The target is methylated-DNA--protein-cysteine methyltransferase from Cohnella.

Target sequence: MADKTKDSSDNRLYWTFLTGGTRKLVVAATSEGLSYVGGWEEAFDTFESWARKSFVEVRLIEDEEAMRPYVRELEQYFAGERTDFSIPTSLQGTAFQREVWAAMCRVPYGRTASYADIAASLQKPQAVRAVGTAIGRNPVLIVAPCHRIIGKNGTLTGYRGGLEMKKQLLGLENPTHLA

Starting minibinder: RKYSPIAEAILLRFELRLEFGGERSIPRLLAELRQLLRSGLIDEEDYVEFFEMIVRAVRRARRRRQ

Folding the sequences together gives this model.
């Protein structure tokens, strides 16, 4: 749960679609930063459900202009011009989830880590299953790079955006991941 | 047409870059394409097909601006 001292009059969640050919992603942010990036086969209802669970009395506002800084960096990422993001994020989750997502964010573009690697980096090597669950709950795909976390044998065990999207993002960053 | 595993992965990268990155991706893709042929990771037939994919994307983008 986010800090309860947040201004209750600011319940706005701005959003837009980022499109590429026939694929599109929901991208959403509050005044504090990027809060959601969806999978490209994801139904809009999934985003709406997440928003209602994550924020009190949320107002969803479609606003391409407000979202432009986030969309621009994602476009740069896909073009190969950007490997690190500078946009602020606001990750809604428990303290444990946020700790896991922070560790996940340290995995560089074009590289991967195992779920066990993440657990070990948190000094909780016996919490691998709980780490995996937290990674699967990542609300901000791509920018919080859960696609870079894979099984110890190189298996793609799960991904909120679907295994095909995970495979495609890994190949985008480094085709040898898929060879 | 059947691609090697590495060529198939490269095809997916090119597709995503062109679809989401648009014309911004083209200089990097052209440089990469040349390197891939030189290194032997793709053959001449793959090179021609990937180059044609880039050309089609450029033509599509120009039509949208008109």
């Amino acid at each position: 749960m986010a800090d309860k001292t947040k201004d209750s009059s600011d319940n706005r969640l701005y959003w837009t679609f980022l499109t590429g050919g026939t694929r599109k992603l929901v991208v959403a942010a509050t005044s504090e930063g990027l809060s959601y990036v969806g999978g490209w086969e994801e139904a809009f209802d999934t985003f709406e459900s997440w928003a209602r669970k994550s924020f009190v009395e949320v107002r969803l506002i479609e606003d391409e202009e407000a979202m432009r800084p986030y969309v621009r960096e994602l476009e740069q990422y896909f073009a190969g011009e950007r490997t690190d993001f500078s946009i602020p994020t606001s990750l809604q989750g428990t303290a444990f989830q946020r700790e896991v997502w922070a560790a996940m964010c340290r995995v560089p573009y074009g590289r991967t880590a195992s779920y066990a690697d993440i657990a070990a980096s948190l000094q909780k090597p016996q919490a691998v299953r709980a780490v995996g669950t937290a990674i699967g709950r990542n609300p901000v795909l791509i920018v919080a790079p859960c696609h870079r976390i894979i099984g110890k044998n190189g298996t793609l065990t799960g991904y909120r955006g679907g295994l095909e999207m995970k495979k495609q993002l890994l190949g985008l960053e480094n085709p040898t991941h898929l060879a | 047409r059947k691609y090697s595993p590495i060529a198939e992965a490269i095809l997916l990268r090119f597709e995503l870059r062109l679809e989401f990155g648009g014309e911004r991706s083209i200089p990097r893709l052209l440089a990469e394409l040349r390197q891939l042929l030189r290194s032997g990771l793709i053959d001449e037939e793959d090179y021609v097909e990937f180059f044609e994919m880039i050309v089609r994307a450029v033509r599509r983008a120009r039509r949208r601006r008109q």

Every structure and binding outcome here is a computational prediction, not a measurement.

If the binder takes on L12→F, E19→D and R24→F, its engagement with the target is predicted to be impaired. D19 keeps the salt bridge to target R23, and F12 settles against target Q168, but F24 gives up the arginine's salt bridge to target E81. That lost charge pair is a plausible cause, though binder I6 also slips off target P175 and T176. The starting design remains the template for further mutations.

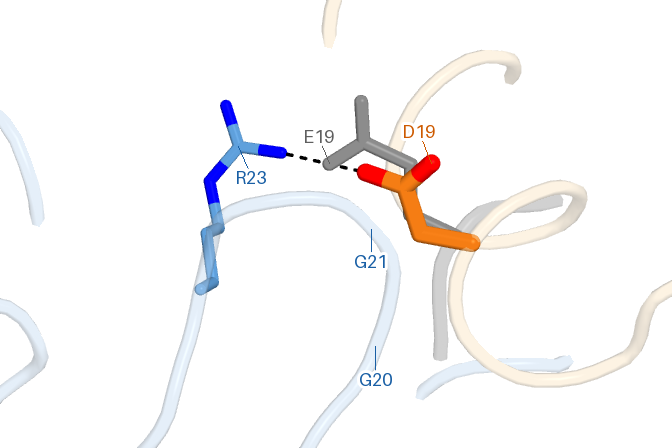
Binder E19→D beside target G20, G21 and R23, with the old side chain gray, the new one orange and target residues blue. Only one of the repeated predictions is pictured each time, with dashes for its possible hydrogen bonds; a bond that most other predictions lack is treated as absent in the text.

With F20→E and R24→L, the predicted verdict is far worse binding. The model cannot place this variant reliably. Binder F20 had nestled among target L18, T19, G20, R23, W40 and F78, a largely nonpolar site that probably suits a carboxylate poorly. Leucine also cannot pair with target E81, so both mutations are suspect.

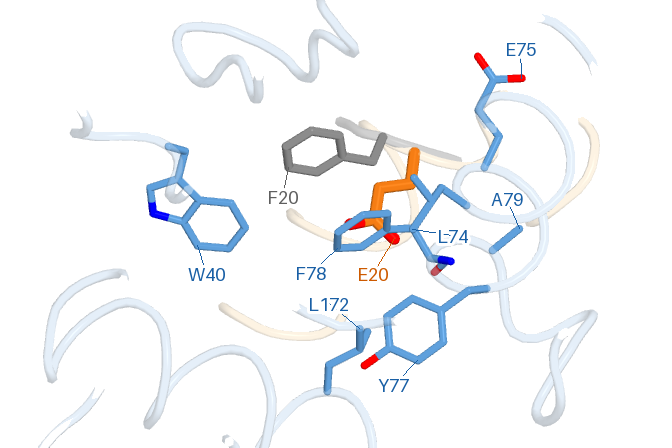
F20→E laid onto the earlier pose, near target W40, E75, F78 and A79.

Given I10→R and L16→Q, the model expects sharply diminished binding. Binder I10 had rested on target P175, and binder L16 against target R23, W40, Q168 and L172. No dependable pose emerges, presumably because polar side chains now replace hydrophobic ones along the contact face of helix 1.

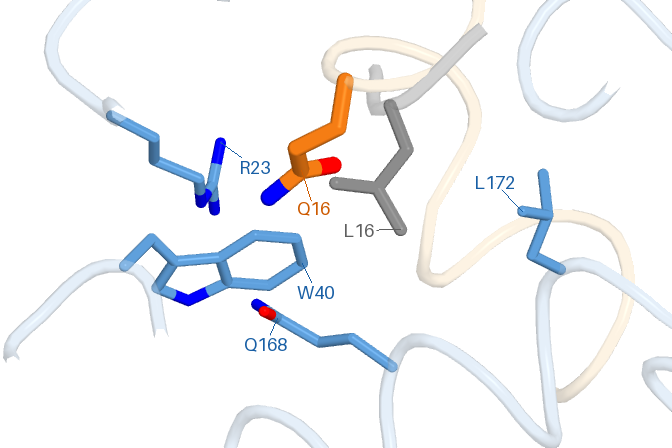
L16→Q laid onto the earlier pose, among target R23, W40, Q168 and L172.

The next round brings A9→S, L16→K and F20→Y, and the predicted hold is much looser. Again the binder finds no convincing placement. Serine adds polarity where alanine met target P175 and L178, tyrosine adds a hydroxyl to the aromatic anchor, and lysine puts a charge near target W40 and L172. Burying that charge looks costliest, though it is not tested alone.

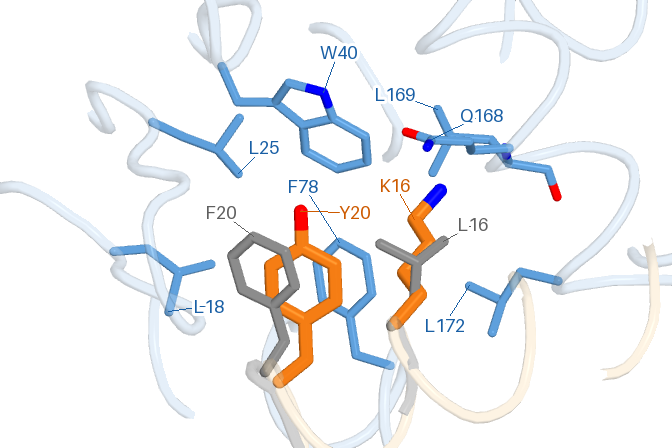
F20→Y and L16→K laid onto the earlier pose, near target L18, W40, F78 and L172.

As a result of R17→A, F20→Y and R24→N, predicted affinity is lost. Binder Y20 does fit, hydrogen-bonding to the backbone of target G20, so tyrosine alone probably does not explain the previous collapse. But A17 keeps only target A79, where arginine also reached F78 and L172, and N24 lets go of target E81. The missing arginines may outweigh the new bond.

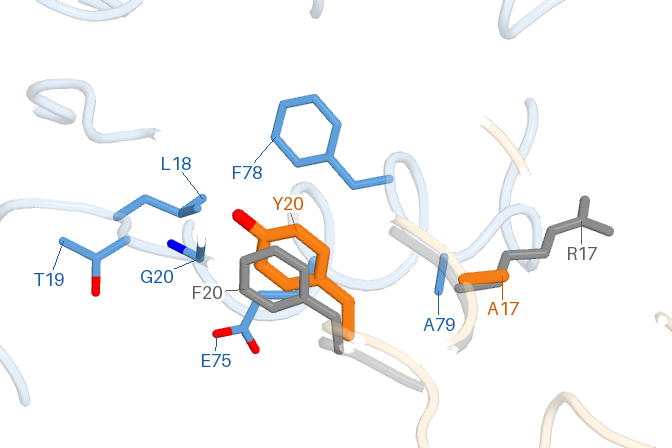
F20→Y and R17→A near target G20, E75, F78 and A79, with the old binder laid onto the new pose.

After R13→K and G21→A, the binder is expected to hold about as tightly as the template. K13 still lies against target L172 and P175 but drops the arginine's hydrogen bonds to the backbone of target L172 and E173, while binder A21 leans on target A79. Either those bonds matter little or the added methyl compensates. The template stays.

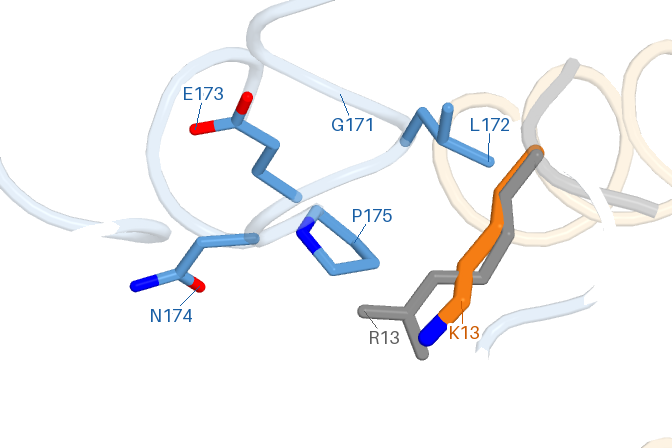
R13→K beside target L172, E173 and P175.

If the binder takes on I6→V and R13→S, its predicted engagement is enhanced. V6 shifts from target P175 and T176 toward L178, keeping A179. S13 lacks the arginine's backbone hydrogen bonds but sits against target G171 and L172. Meanwhile binder E8 forms a salt bridge with target K167, and binder L16 reaches target F78. The smaller side chains may let helix 1 seat better, and this variant becomes the template.

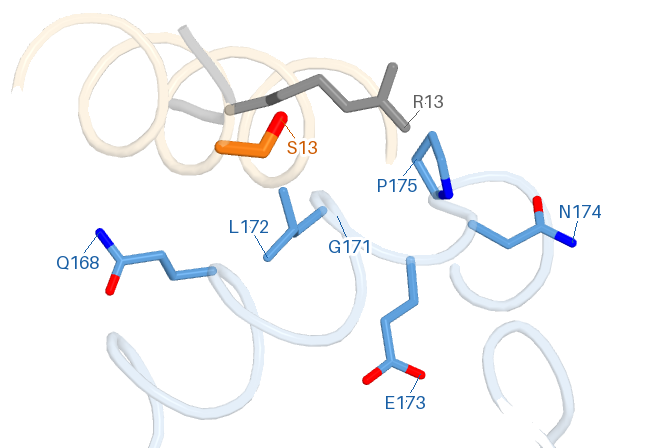
R13→S beside target G171, L172 and P175.

For L12→D, S25→V and L36→Y, the forecast is better binding. Binder V25 rests against target E81, where serine only grazed A79, and Y36 just brushes target P175. Binder R17 gains target G80 and binder A9 regains P175. Yet D12 abandons the leucine's contacts with target E164, K167 and Q168, binder S13 loses its contacts, and the E8 salt bridge goes. The contacts do not fully explain the gain, but all three mutations enter the template.

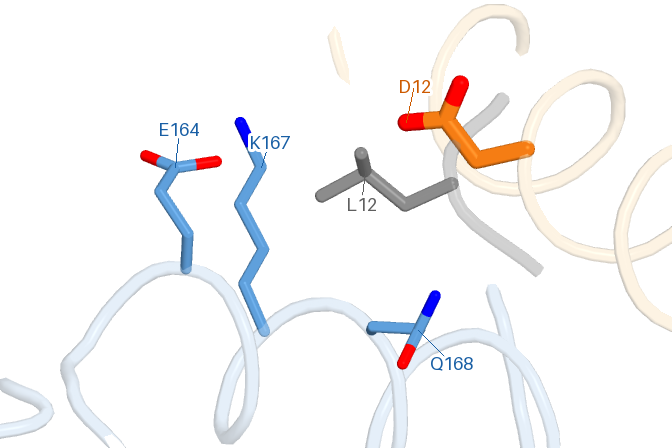
L12→D near target E164, K167 and Q168.

Given A9→Q, F20→W and Y36→F, the model expects diminished binding. Q9 adds hydrogen bonds to the backbone of target P175 and H177, and F36 stays peripheral. Binder W20 fills much the same site but misses target W40, while binder L16 loses target F78 and Q168. The extra bulk may be levering the helix out of place.

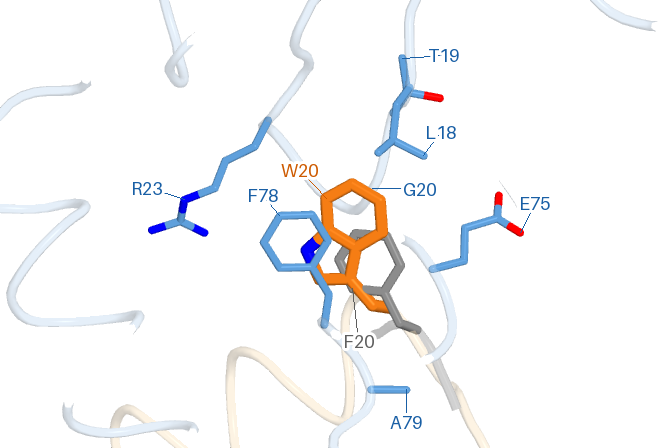
F20→W among target L18, T19, G20, E75, F78 and A79.

The mutations are now R17→S and R28→L, and the predicted hold is far looser. The variant has no trustworthy pose. Binder R17 had stretched across target A79, G80 and L172, whereas binder R28 only skimmed G80. Shortening position 17 is the likelier cause, consistent with the earlier alanine variant.

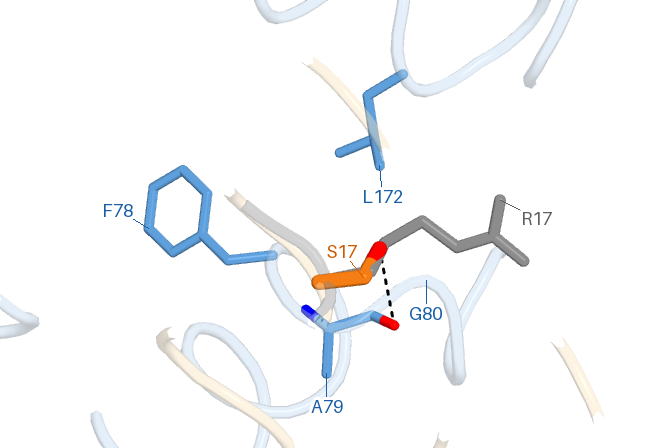
R17→S near target F78, A79, G80 and L172.

With E19→A and Q35→E, predicted affinity is neither gained nor lost. Alanine gives up the glutamate's hydrogen bond to the backbone of target G21, and binder position 35 stays clear of the target. Binder L16 trades target Q168 for R23 and W40, perhaps offsetting the loss. The template is unchanged.

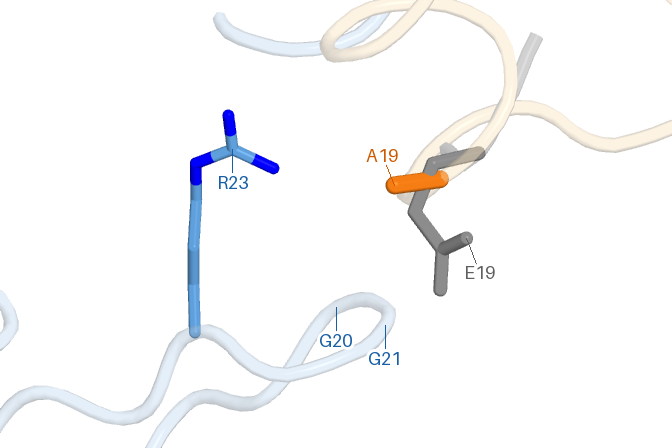
E19→A beside target G20, G21 and R23.

After E19→A and L41→Y, the modelled grip is about as tight as the template's. Binder A19 still meets target G20, and Y41, in a binder loop, touches target T176 as leucine did. The larger ring finds no new partner.

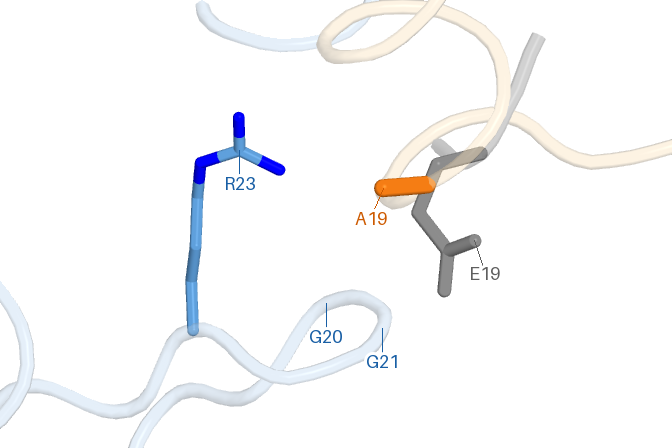
E19→A near target G20, G21 and R23.

If the binder takes on L18→I, E19→A and L41→Y, its engagement will likely be preserved. Binder position 18 makes no lasting contact as either isomer, and A19 and Y41 again meet target G20 and T176.

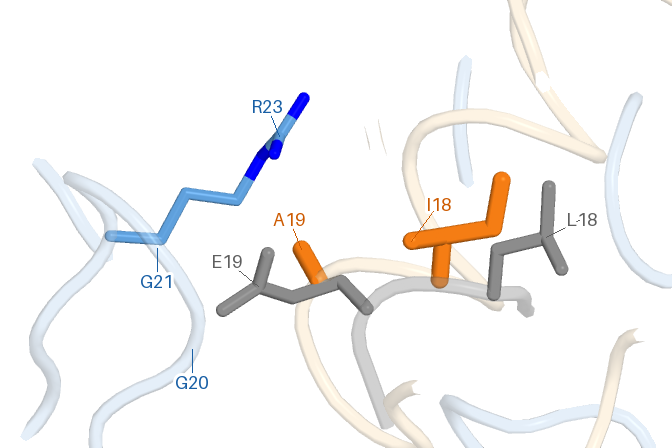
Binder E19→A and L18→I, with target G20, G21 and R23.

For E19→A, S39→A and Y47→F, the prediction is about the same binding. Binder positions 39 and 47 lie off the interface, so their hydroxyls had no steady partner on the target. The salt bridge from binder E8 to target K167 returns without evident benefit.

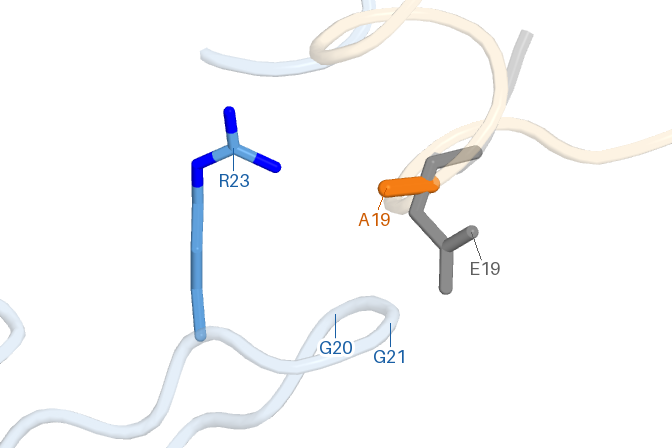
E19→A alongside target G20, G21 and R23.

Given L41→Y and I42→V, the model expects essentially unaltered binding. Binder Y41 keeps target T176, which binder Y36 now also touches, and position 42 stays out of contact. Added packing at this edge seems to buy little.

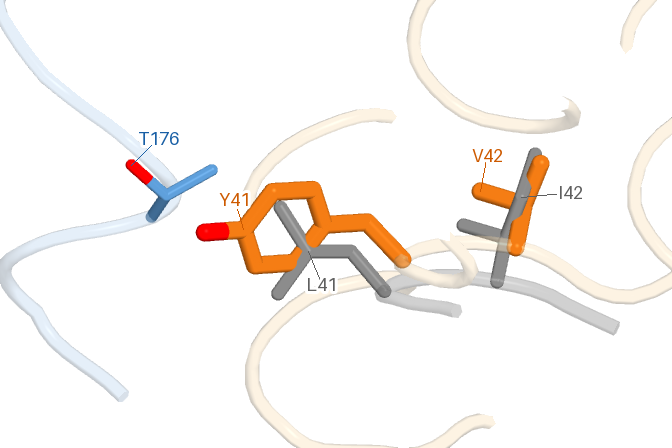
L41→Y and I42→V, with target T176.

The next pair is E19→A and V48→R, and the predicted hold is neither tighter nor looser. Binder A19 stays on target G20, and R48, in helix 3, does not engage the target. Binder D12 comes near the like-charged target E164 with no net penalty apparent.

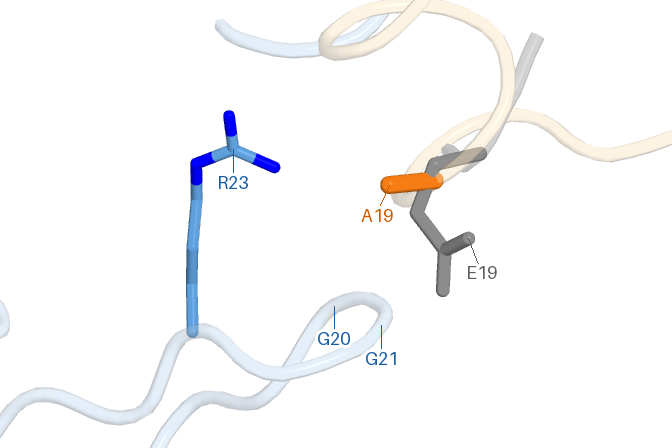
E19→A next to target G20, G21 and R23.

With L41→Y and R65→A, computed affinity is again neither gained nor lost. Binder Y41 and Y36 both meet target T176, while position 65, near the binder's C-terminus, has no contact to lose.

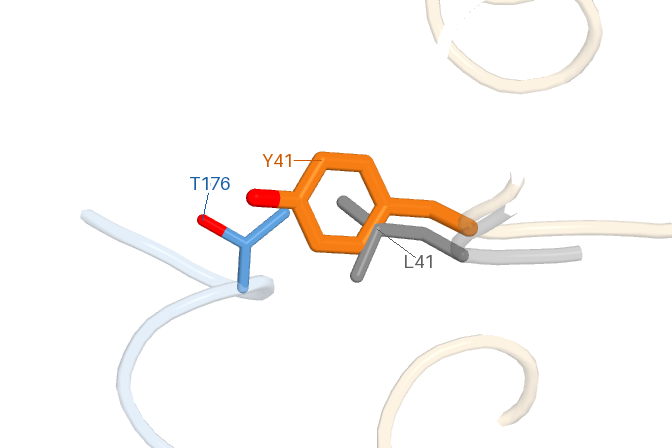
L41→Y beside target T176.

After E19→K, R24→Y and L41→A, the binder is predicted to hold far more loosely than the template. No reliable complex forms in the model. Y24 cannot make the salt bridge to target E81, and A41 has less reach toward target T176. Since alanine is tolerated at binder position 19, any harm from lysine there probably comes from its bulk or its charge near target R23.

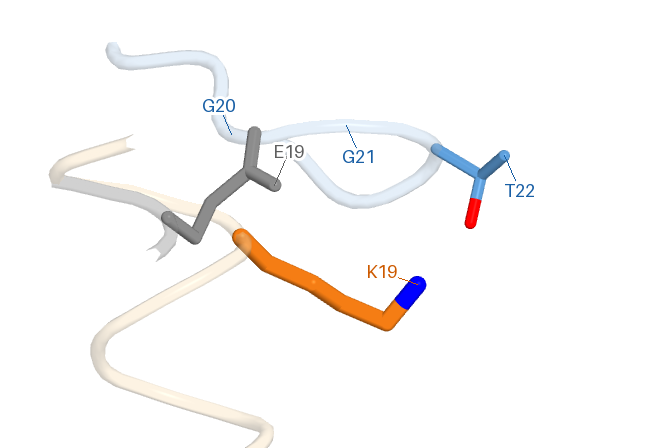
E19→K beside target G20, G21 and T22.

The best design is therefore the template from the eighth round, carrying I6→V, L12→D, R13→S, S25→V and L36→Y. It is predicted to bind far better than the start, with a confidently modelled interface.

Final sequence: RKYSPVAEAILDSFELRLEFGGERVIPRLLAELRQYLRSGLIDEEDYVEFFEMIVRAVRRARRRRQ

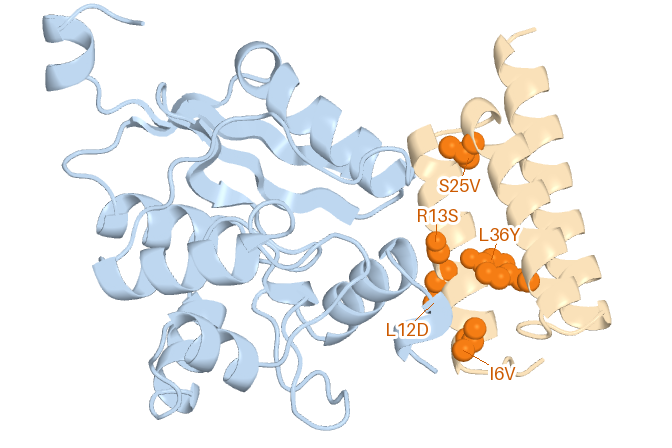
The final complex, target pale blue and binder pale orange, with side chains that differ from the start as orange spheres.

For this target, the predictions favor a binder helix with a hydrophobic contact face. Phenylalanine at binder position 20 fills the site lined by target L18, W40 and F78, and leucine at 16 sits beside it against target F78 and Q168. Compact nonpolar residues at binder positions 6, 9 and 10 cover target P175 and A179. Two binder arginines look worth keeping: R17 for its reach across target A79, G80 and L172, and R24 for its salt bridge to target E81, which binder V25 also contacts.

The models accept serine at binder position 13, alanine at 19 and tyrosine at 41, and are indifferent to the changes tried away from the interface. They disfavor variants with polar residues at 10 or 16, glutamate or tryptophan at 20, a short side chain at 17, lysine at 19 or an uncharged residue at 24. Each of those mutations came with others, so the individual preferences remain inferences.